The binder covers a mostly helical surface of Regulation of nuclear pre-mRNA domain-containing protein 2, where leucines and aromatic rings lie beside polar and charged side chains. All structures and outcomes here come from computer modelling; none has been measured in an experiment.

Target sequence: HSAAGGSLESTLNRKLQNVTNTMDSIQGLSTWCIDNKKYHSVIVRHWIKCLRKSDASHRLNLLYLANDVIQNCKRKNAIVYRTAFAEVLPDAFHSNRAARRTDHASYSCFCGSSGKCGHG

The starting design, a 67-residue minibinder that meets this surface with two helices: MKKEKNLSPKERKKRLVRILLILLKEMKETILELIEEIEEKNPGVSEYYKELREYIDKSIEKFKKEL

Structure prediction before any mutation:
Amino acid sequence: HSAAGGSLESTLNRKLQNVTNTMDSIQGLSTWCIDNKKYHSVIVRHWIKCLRKSDASHRLNLLYLANDVIQNCKRKNAIVYRTAFAEVLPDAFHSNRAARRTDHASYSCFCGSSGKCGHG
Amino acid sequence: MKKEKNLSPKERKKRLVRILLILLKEMKETILELIEEIEEKNPGVSEYYKELREYIDKSIEKFKKEL
């Protein structure tokens, strides 16, 4: 009965921020996540939070991490991660697309004075 | 047909695999967009991302086999 919940989250955040673009780094963190499957909800929640704050290069590292966990969790009896990531991945992709769409659609239809918004 | 809402464990797993296959394809698209963004600032960096692209392609093929 360890009171290491804060220690786990601190360790997790450090690992997510420090994962590099090497196979060893990504696979090492993937294995750590799978070994800690009891905390899958926390791990995935911090993963998406870190992703949203990250630049393009680090977002790639985090996406690679998620894919590696999804691929390897079945063999290691941690298939709960497939459900956990399926719940957050649409938001991860939506954030990236929303930023790009904002560039093309720079005005909002919420103004009410524009009849051009239609039924949107 | 009226009891289809209570999916068996096998049917739930198959549905999850189908959902994840869609999401992995979207992940590939996101990866390609991010690589374009990075290459715009740092030409020639794509060598590392070729490995990532191959991995996501292999992942998609593996999930197709699980269907």
């Amino acid at each position: 009965h360890s009171a290491a919940g804060g220690s786990l989250e601190s360790t997790l955040n450090r690992k997510l921020q420090n994962v590099t673009n090497t196979m060893d780094s990504i696979q090492g963190l993937s294995t750590w996540c799978i070994d800690n499957k009891k905390y899958h909800s926390v791990i995935v929640r911090h993963w998406i939070k870190c992703l949203r704050k990250s630049d393009a290069s680090h977002r790639l590292n985090l996406l690679y991490l998620a894919n590696d966990v999804i691929q390897n969790c079945k063999r290691k009896n941690a298939i709960v991660y497939r459900t956990a990531f399926a719940e957050v991945l649409p938001d991860a992709f939506h954030s990236n697309r929303a930023a790009r769409r904002t560039d093309h659609a720079s005005y909002s239809c919420f103004c009410g004075s524009s009849g051009k918004c239609g039924h949107g | 047909m009226k009891k289809e809402k209570n999916l068996s464990p096998k049917e739930r797993k198959k549905r999850l695999v189908r959902i994840l296959l869609i999401l992995l394809k979207e992940m590939k698209e996101t990866i390609l967009e991010l690589i374009e963004e990075i290459e715009e600032k740092n030409p020639g960096v794509s060598e590392y991302y070729k490995e990532l692209r191959e991995y996501i392609d292999k992942s998609i093929e593996k999930f197709k086999k699980e269907l």

Each step swaps binder residues in the best design so far and is judged against it. Swaps carry forward only where stated.

## Step 1

What do M27F, E37I and L52H do together?

Prediction: The design is far inferior by the score. On binder helix 1, Phe27 adds target Ala66 and Asn67 to methionine's contacts, and Ile37 stays on target Ala56. On helix 2, His52 trades target Leu60 for hydrogen bonds involving backbone atoms. New contacts evidently need not mean a better fit.

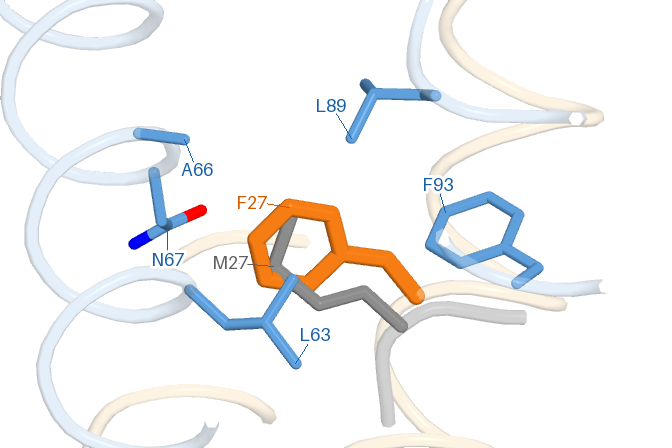
M27F near target Leu63, Asn67 and Phe93, with the old side chain gray, the new one orange and target residues blue. These views use one predicted model apiece and draw its polar contacts as dashes; the text counts only contacts that most of the models share.

## Step 2

How do L23Q, E26M and I31F fare on helix 1?

Prediction: They are expected to reduce affinity. Gln23 hydrogen-bonds to the target's Ala86 backbone but loses Pro90. Met26 keeps target Phe93, and Phe31 adds target Tyr64. A polar amide may suit the nonpolar patch less well than leucine.

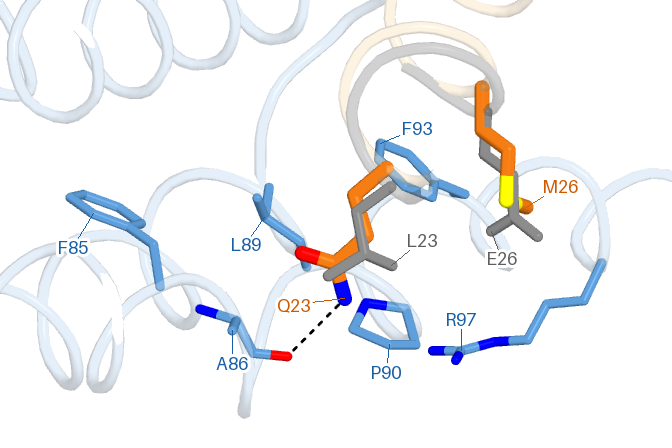
L23Q and E26M beside target Ala86, Pro90 and Phe93.

## Step 3

What follows from L52N and Y55K on helix 2?

Prediction: Expected affinity is about unchanged. Asn52 exchanges target Leu60 for a hydrogen bond to the Asn21 backbone. Lys55 lies against target Met23, giving up tyrosine's contacts with Tyr64 and Asp68, which therefore seem replaceable.

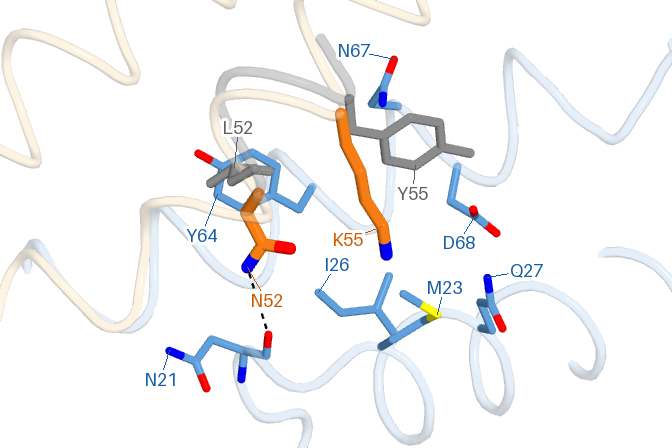
Y55K and L52N among target Asn21, Met23, Tyr64 and Asp68.

## Step 4

Do L23F and I38S help or hurt?

Prediction: A large drop in affinity is expected. The old side chains covered separate target patches, around Leu89 and Ala56. The variant cannot be placed reliably on the target, so no new contacts explain the drop.

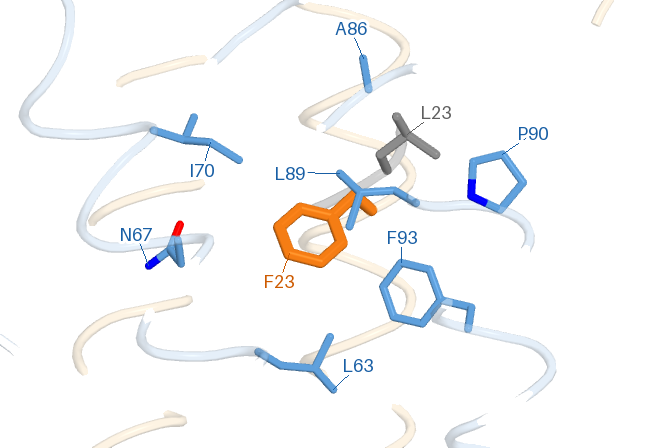
L23F with target Ala86, Leu89, Pro90 and Phe93.

## Step 5

What happens when Y48N accompanies L52N?

Prediction: The two designs are about level by the score. Asn48 loses tyrosine's hydrogen bond to target Asn61 and only grazes Asn21, whose backbone again bonds to binder Asn52. Both positions appear to tolerate a small polar side chain.

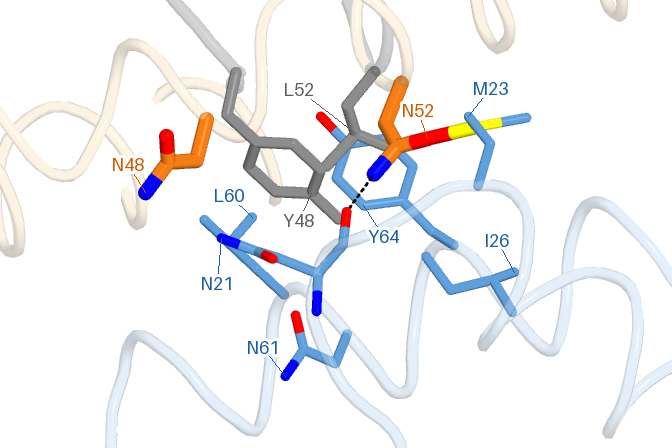
L52N and Y48N near target Asn21, Asn61 and Tyr64.

## Step 6

How does the binder respond to L23F, Y49H and K62E?

Prediction: It becomes inferior by the score. Phe23 keeps target Leu89 and Phe93 but loses Ala86 and Pro90, perhaps because a rigid ring fits less well than leucine. His49 adds target Asn21 and Tyr64, while position 62 remains peripheral.

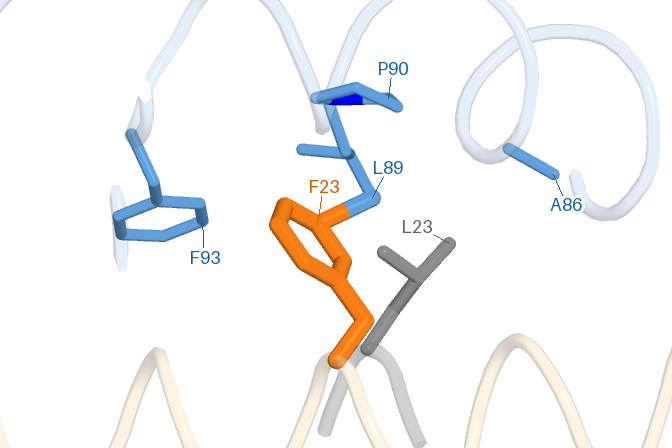
L23F beside target Ala86, Leu89, Pro90 and Phe93.

## Step 7

What is the effect of Y49G and F63Y?

Prediction: The pair is expected to reduce affinity. Gly49 has no side chain to rest on target Leu60. Tyr63 retains target Arg82 but loses Ile70 and Gln71. Thinner packing at either end of helix 2 could be responsible.

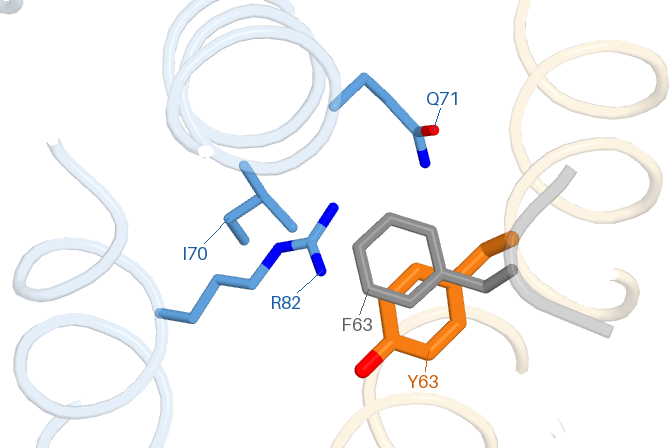
F63Y near target Ile70, Gln71 and Arg82.

## Step 8

Where do L20D, L24T and Y55L leave the design?

Prediction: It is far inferior by the score, with no dependable bound arrangement. Binder Leu20 had lain against target Arg82 and Ala86, Tyr55 had bonded to target Asp68, and Leu24 was marginal. Burying a charge at position 20 may be costly, but contacts cannot confirm this.

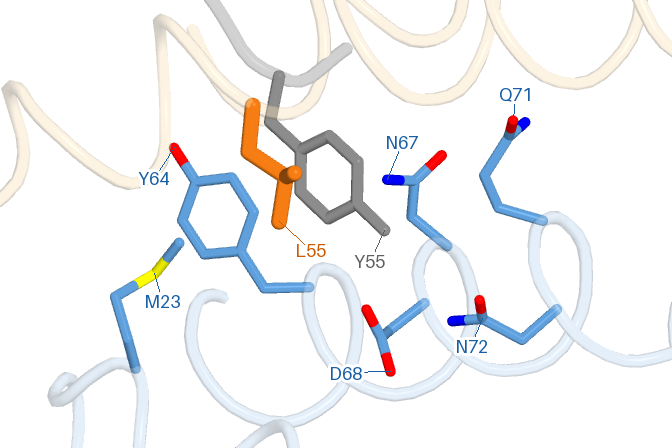
Y55L with target Tyr64, Asp68 and Gln71.

## Step 9

What comes of E26D, E37M and L52V?

Prediction: Reduced affinity is expected. Asp26 stays on target Phe93, Met37 moves from target Ala56 to Arg100, and Val52 loses target Leu60. Asn52 lost that contact without evident cost, so the cause is unclear.

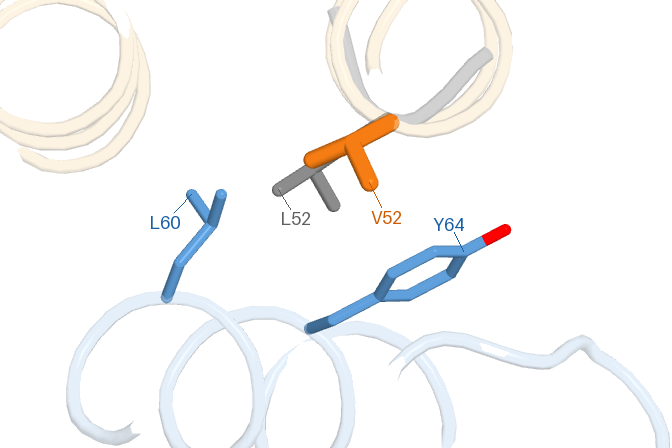
L52V beside target Leu60 and Tyr64.

## Step 10

How do I31S and S59T change the design?

Prediction: They are expected to enhance affinity, and both carry forward. Thr59 keeps serine's hydrogen bond to target Asn67 and adds one to Gln71, plausibly because its branched side chain holds the hydroxyl between these amides. Ser31 largely withdraws from target Leu60 and Leu63. Elsewhere, binder Glu33 gains a salt bridge to target Arg100. Neither swap can be credited alone.

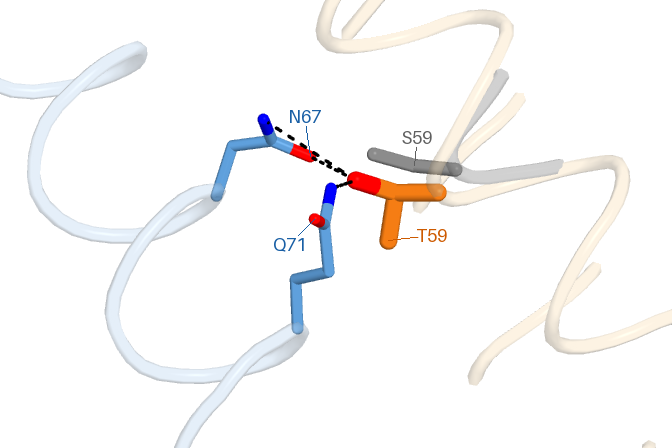
S59T with target Asn67 and Gln71.

## Step 11

What do M27K, Y55N and I56T bring?

Prediction: By the score, the result is far inferior to the best design so far. The binder sits differently: Lys27 loses target Asn67, Leu89 and Phe93, while positions 55 and 56 lose steady contact altogether. A charge in methionine's largely nonpolar site is a plausible cause.

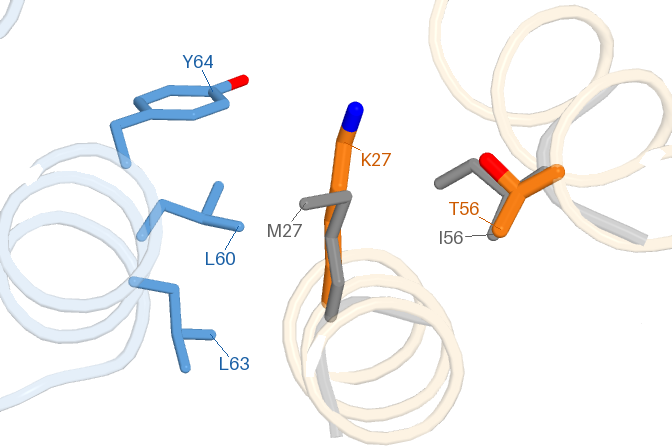
M27K and I56T near target Leu60, Leu63 and Tyr64, with the old binder overlaid on the new pose.

## Step 12

Do L16S and E29Q make a difference?

Prediction: They are expected to reduce affinity. Leu16 rested on target Arg82 and Thr83, contacts that the shorter serine does not maintain. Position 29 has no lasting contact either way, making the lost leucine the likelier cause.

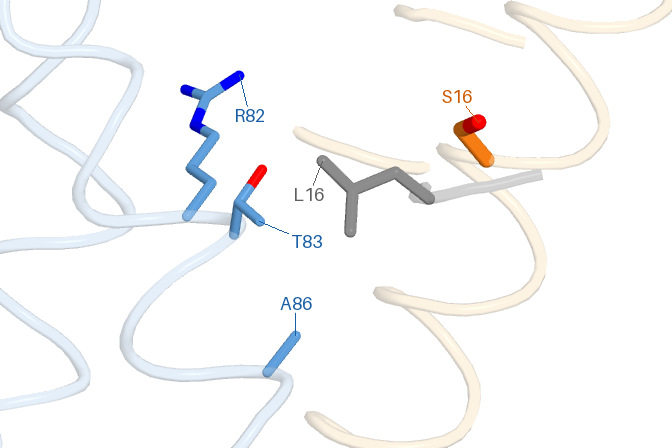
L16S beside target Arg82, Thr83 and Ala86.

## Step 13

How does a design with L34A, Y48N and Y49L compare?

Prediction: It is far inferior by the score. Ala34 keeps target Ala56 and Leu60 but loses Arg59. Leu49 gives up tyrosine's hydrogen bond to target Asn21 and most of its packing. Asn48 is marginal and was tolerated earlier, which points toward the other two swaps.

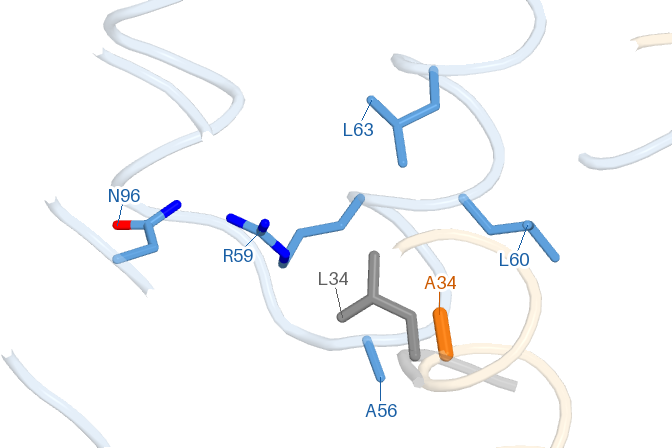
L34A near target Ala56, Arg59 and Leu60.

## Step 14

What results from L20I, L52N and I56V?

Prediction: Little change in affinity is expected. Ile20 loses target Ala86 and Val56 loses target Asn67, though both retain some packing. Asn52 trades target Met23 and Ile26 for hydrogen bonds to Asn21, which may compensate.

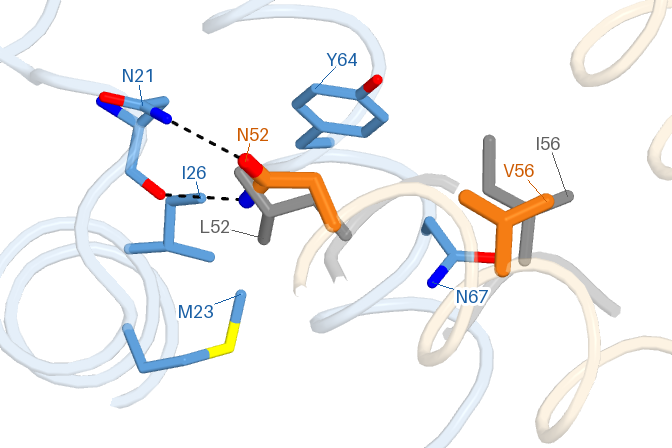
L52N and I56V among target Asn21, Met23, Tyr64 and Asn67.

## Step 15

How do E26K, Y48N and Y55N perform?

Prediction: The design is superior by the score, and all three carry forward. Asn55 gives up target Asp68 but keeps Met23, hydrogen-bonds to Gln71, and makes backbone hydrogen bonds with Asn67 and Gln71. Lys26 stays on target Phe93, and Asn48 only brushes target Asn21. The compact amide's polar network may explain the gain, though Y55N is not isolated and made no such bonds in step 11.

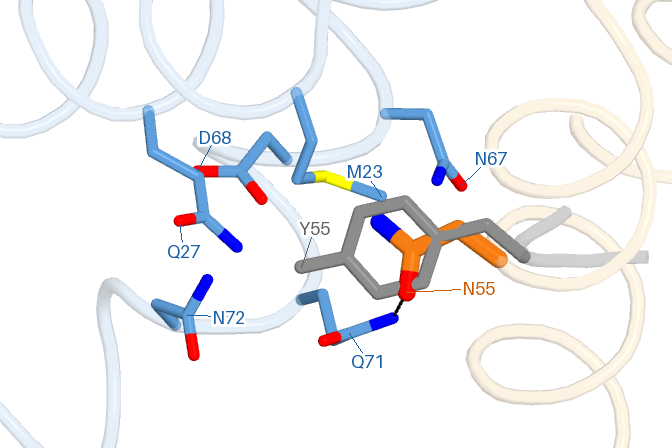
Y55N with target Met23, Asn67, Asp68 and Gln71.

## Step 16

What happens with L23M, T30S and I38M?

Prediction: These swaps are expected to reduce affinity sharply. Each sheds a target contact: Ala86 for Met23, Leu63 for Ser30 and Leu60 for Met38. Binder Glu66 also loses its salt bridges. Branched side chains may fit along helix 1 better than unbranched relatives.

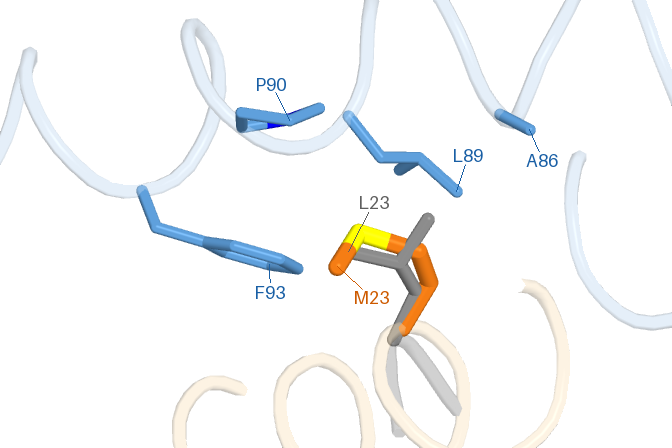
L23M beside target Ala86, Leu89 and Pro90.

## Step 17

What is the outcome of L34F, T59Y and E66D?

Prediction: The variant is far inferior by the score. Phe34 adds target Leu63, but Tyr59 hydrogen-bonds to target Asp68 instead of Asn67 and Gln71, and binder Asn55 loses its bonds to that pair too. Asp66, probably too short, forfeits the salt bridges to target Lys74 and Arg82.

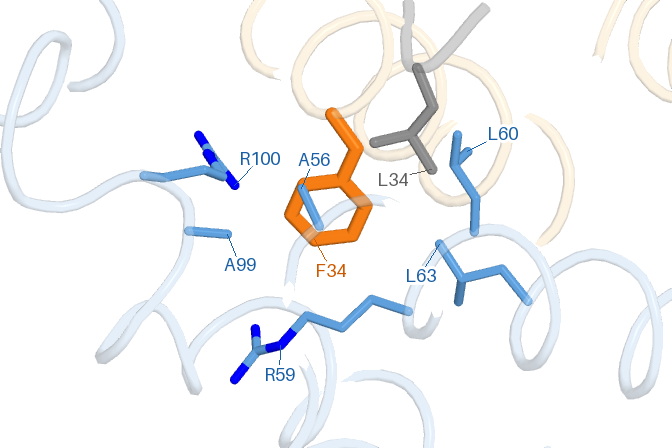
L34F among target Ala56, Arg59, Leu60 and Leu63.

## The resulting design

The overall best comes from step 15 and carries E26K, I31S, Y48N, Y55N and S59T. It is far superior to the start by the score, and its interface is predicted with confidence.

Final sequence: MKKEKNLSPKERKKRLVRILLILLKKMKETSLELIEEIEEKNPGVSENYKELRENIDKTIEKFKKEL

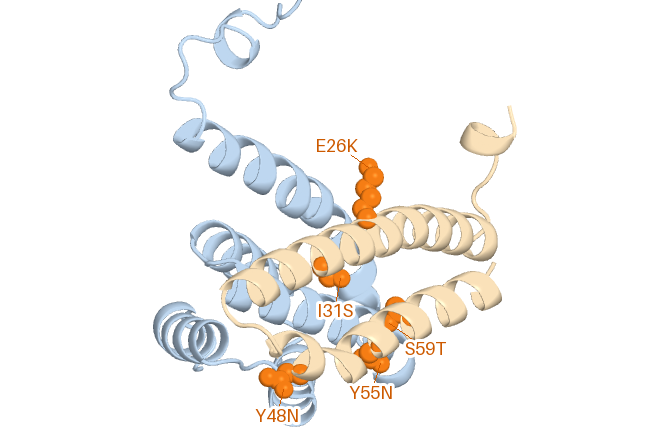
The final complex, with the target pale blue, the binder pale orange and side chains that differ from the start as orange spheres.

## What this target wants

Because swaps always came in groups, preferences at single positions are inferences. On helix 1, the predictions favor a mostly aliphatic stripe: Leu16 and Leu20 by target Arg82, Leu23 by target Ala86 and Pro90, Met27 and Thr30 by target Leu63 and Phe93, and Leu34 and Ile38 by target Ala56 and Leu60. Position 31 can be small.

On helix 2, they favor compact hydrogen-bonding residues, Asn55 and Thr59, facing target Asn67 and Gln71. Binder Tyr49, Ile56 and Phe63 supply packing around them, and Glu66 has the reach to pair with target Lys74 and Arg82. Positions 48 and 52 accept asparagine.

The predictions disfavor designs that put charge at binder position 20 or 27, replace Leu23, shrink position 16, 34, 49 or 66, or place an aromatic ring at 27 or 59.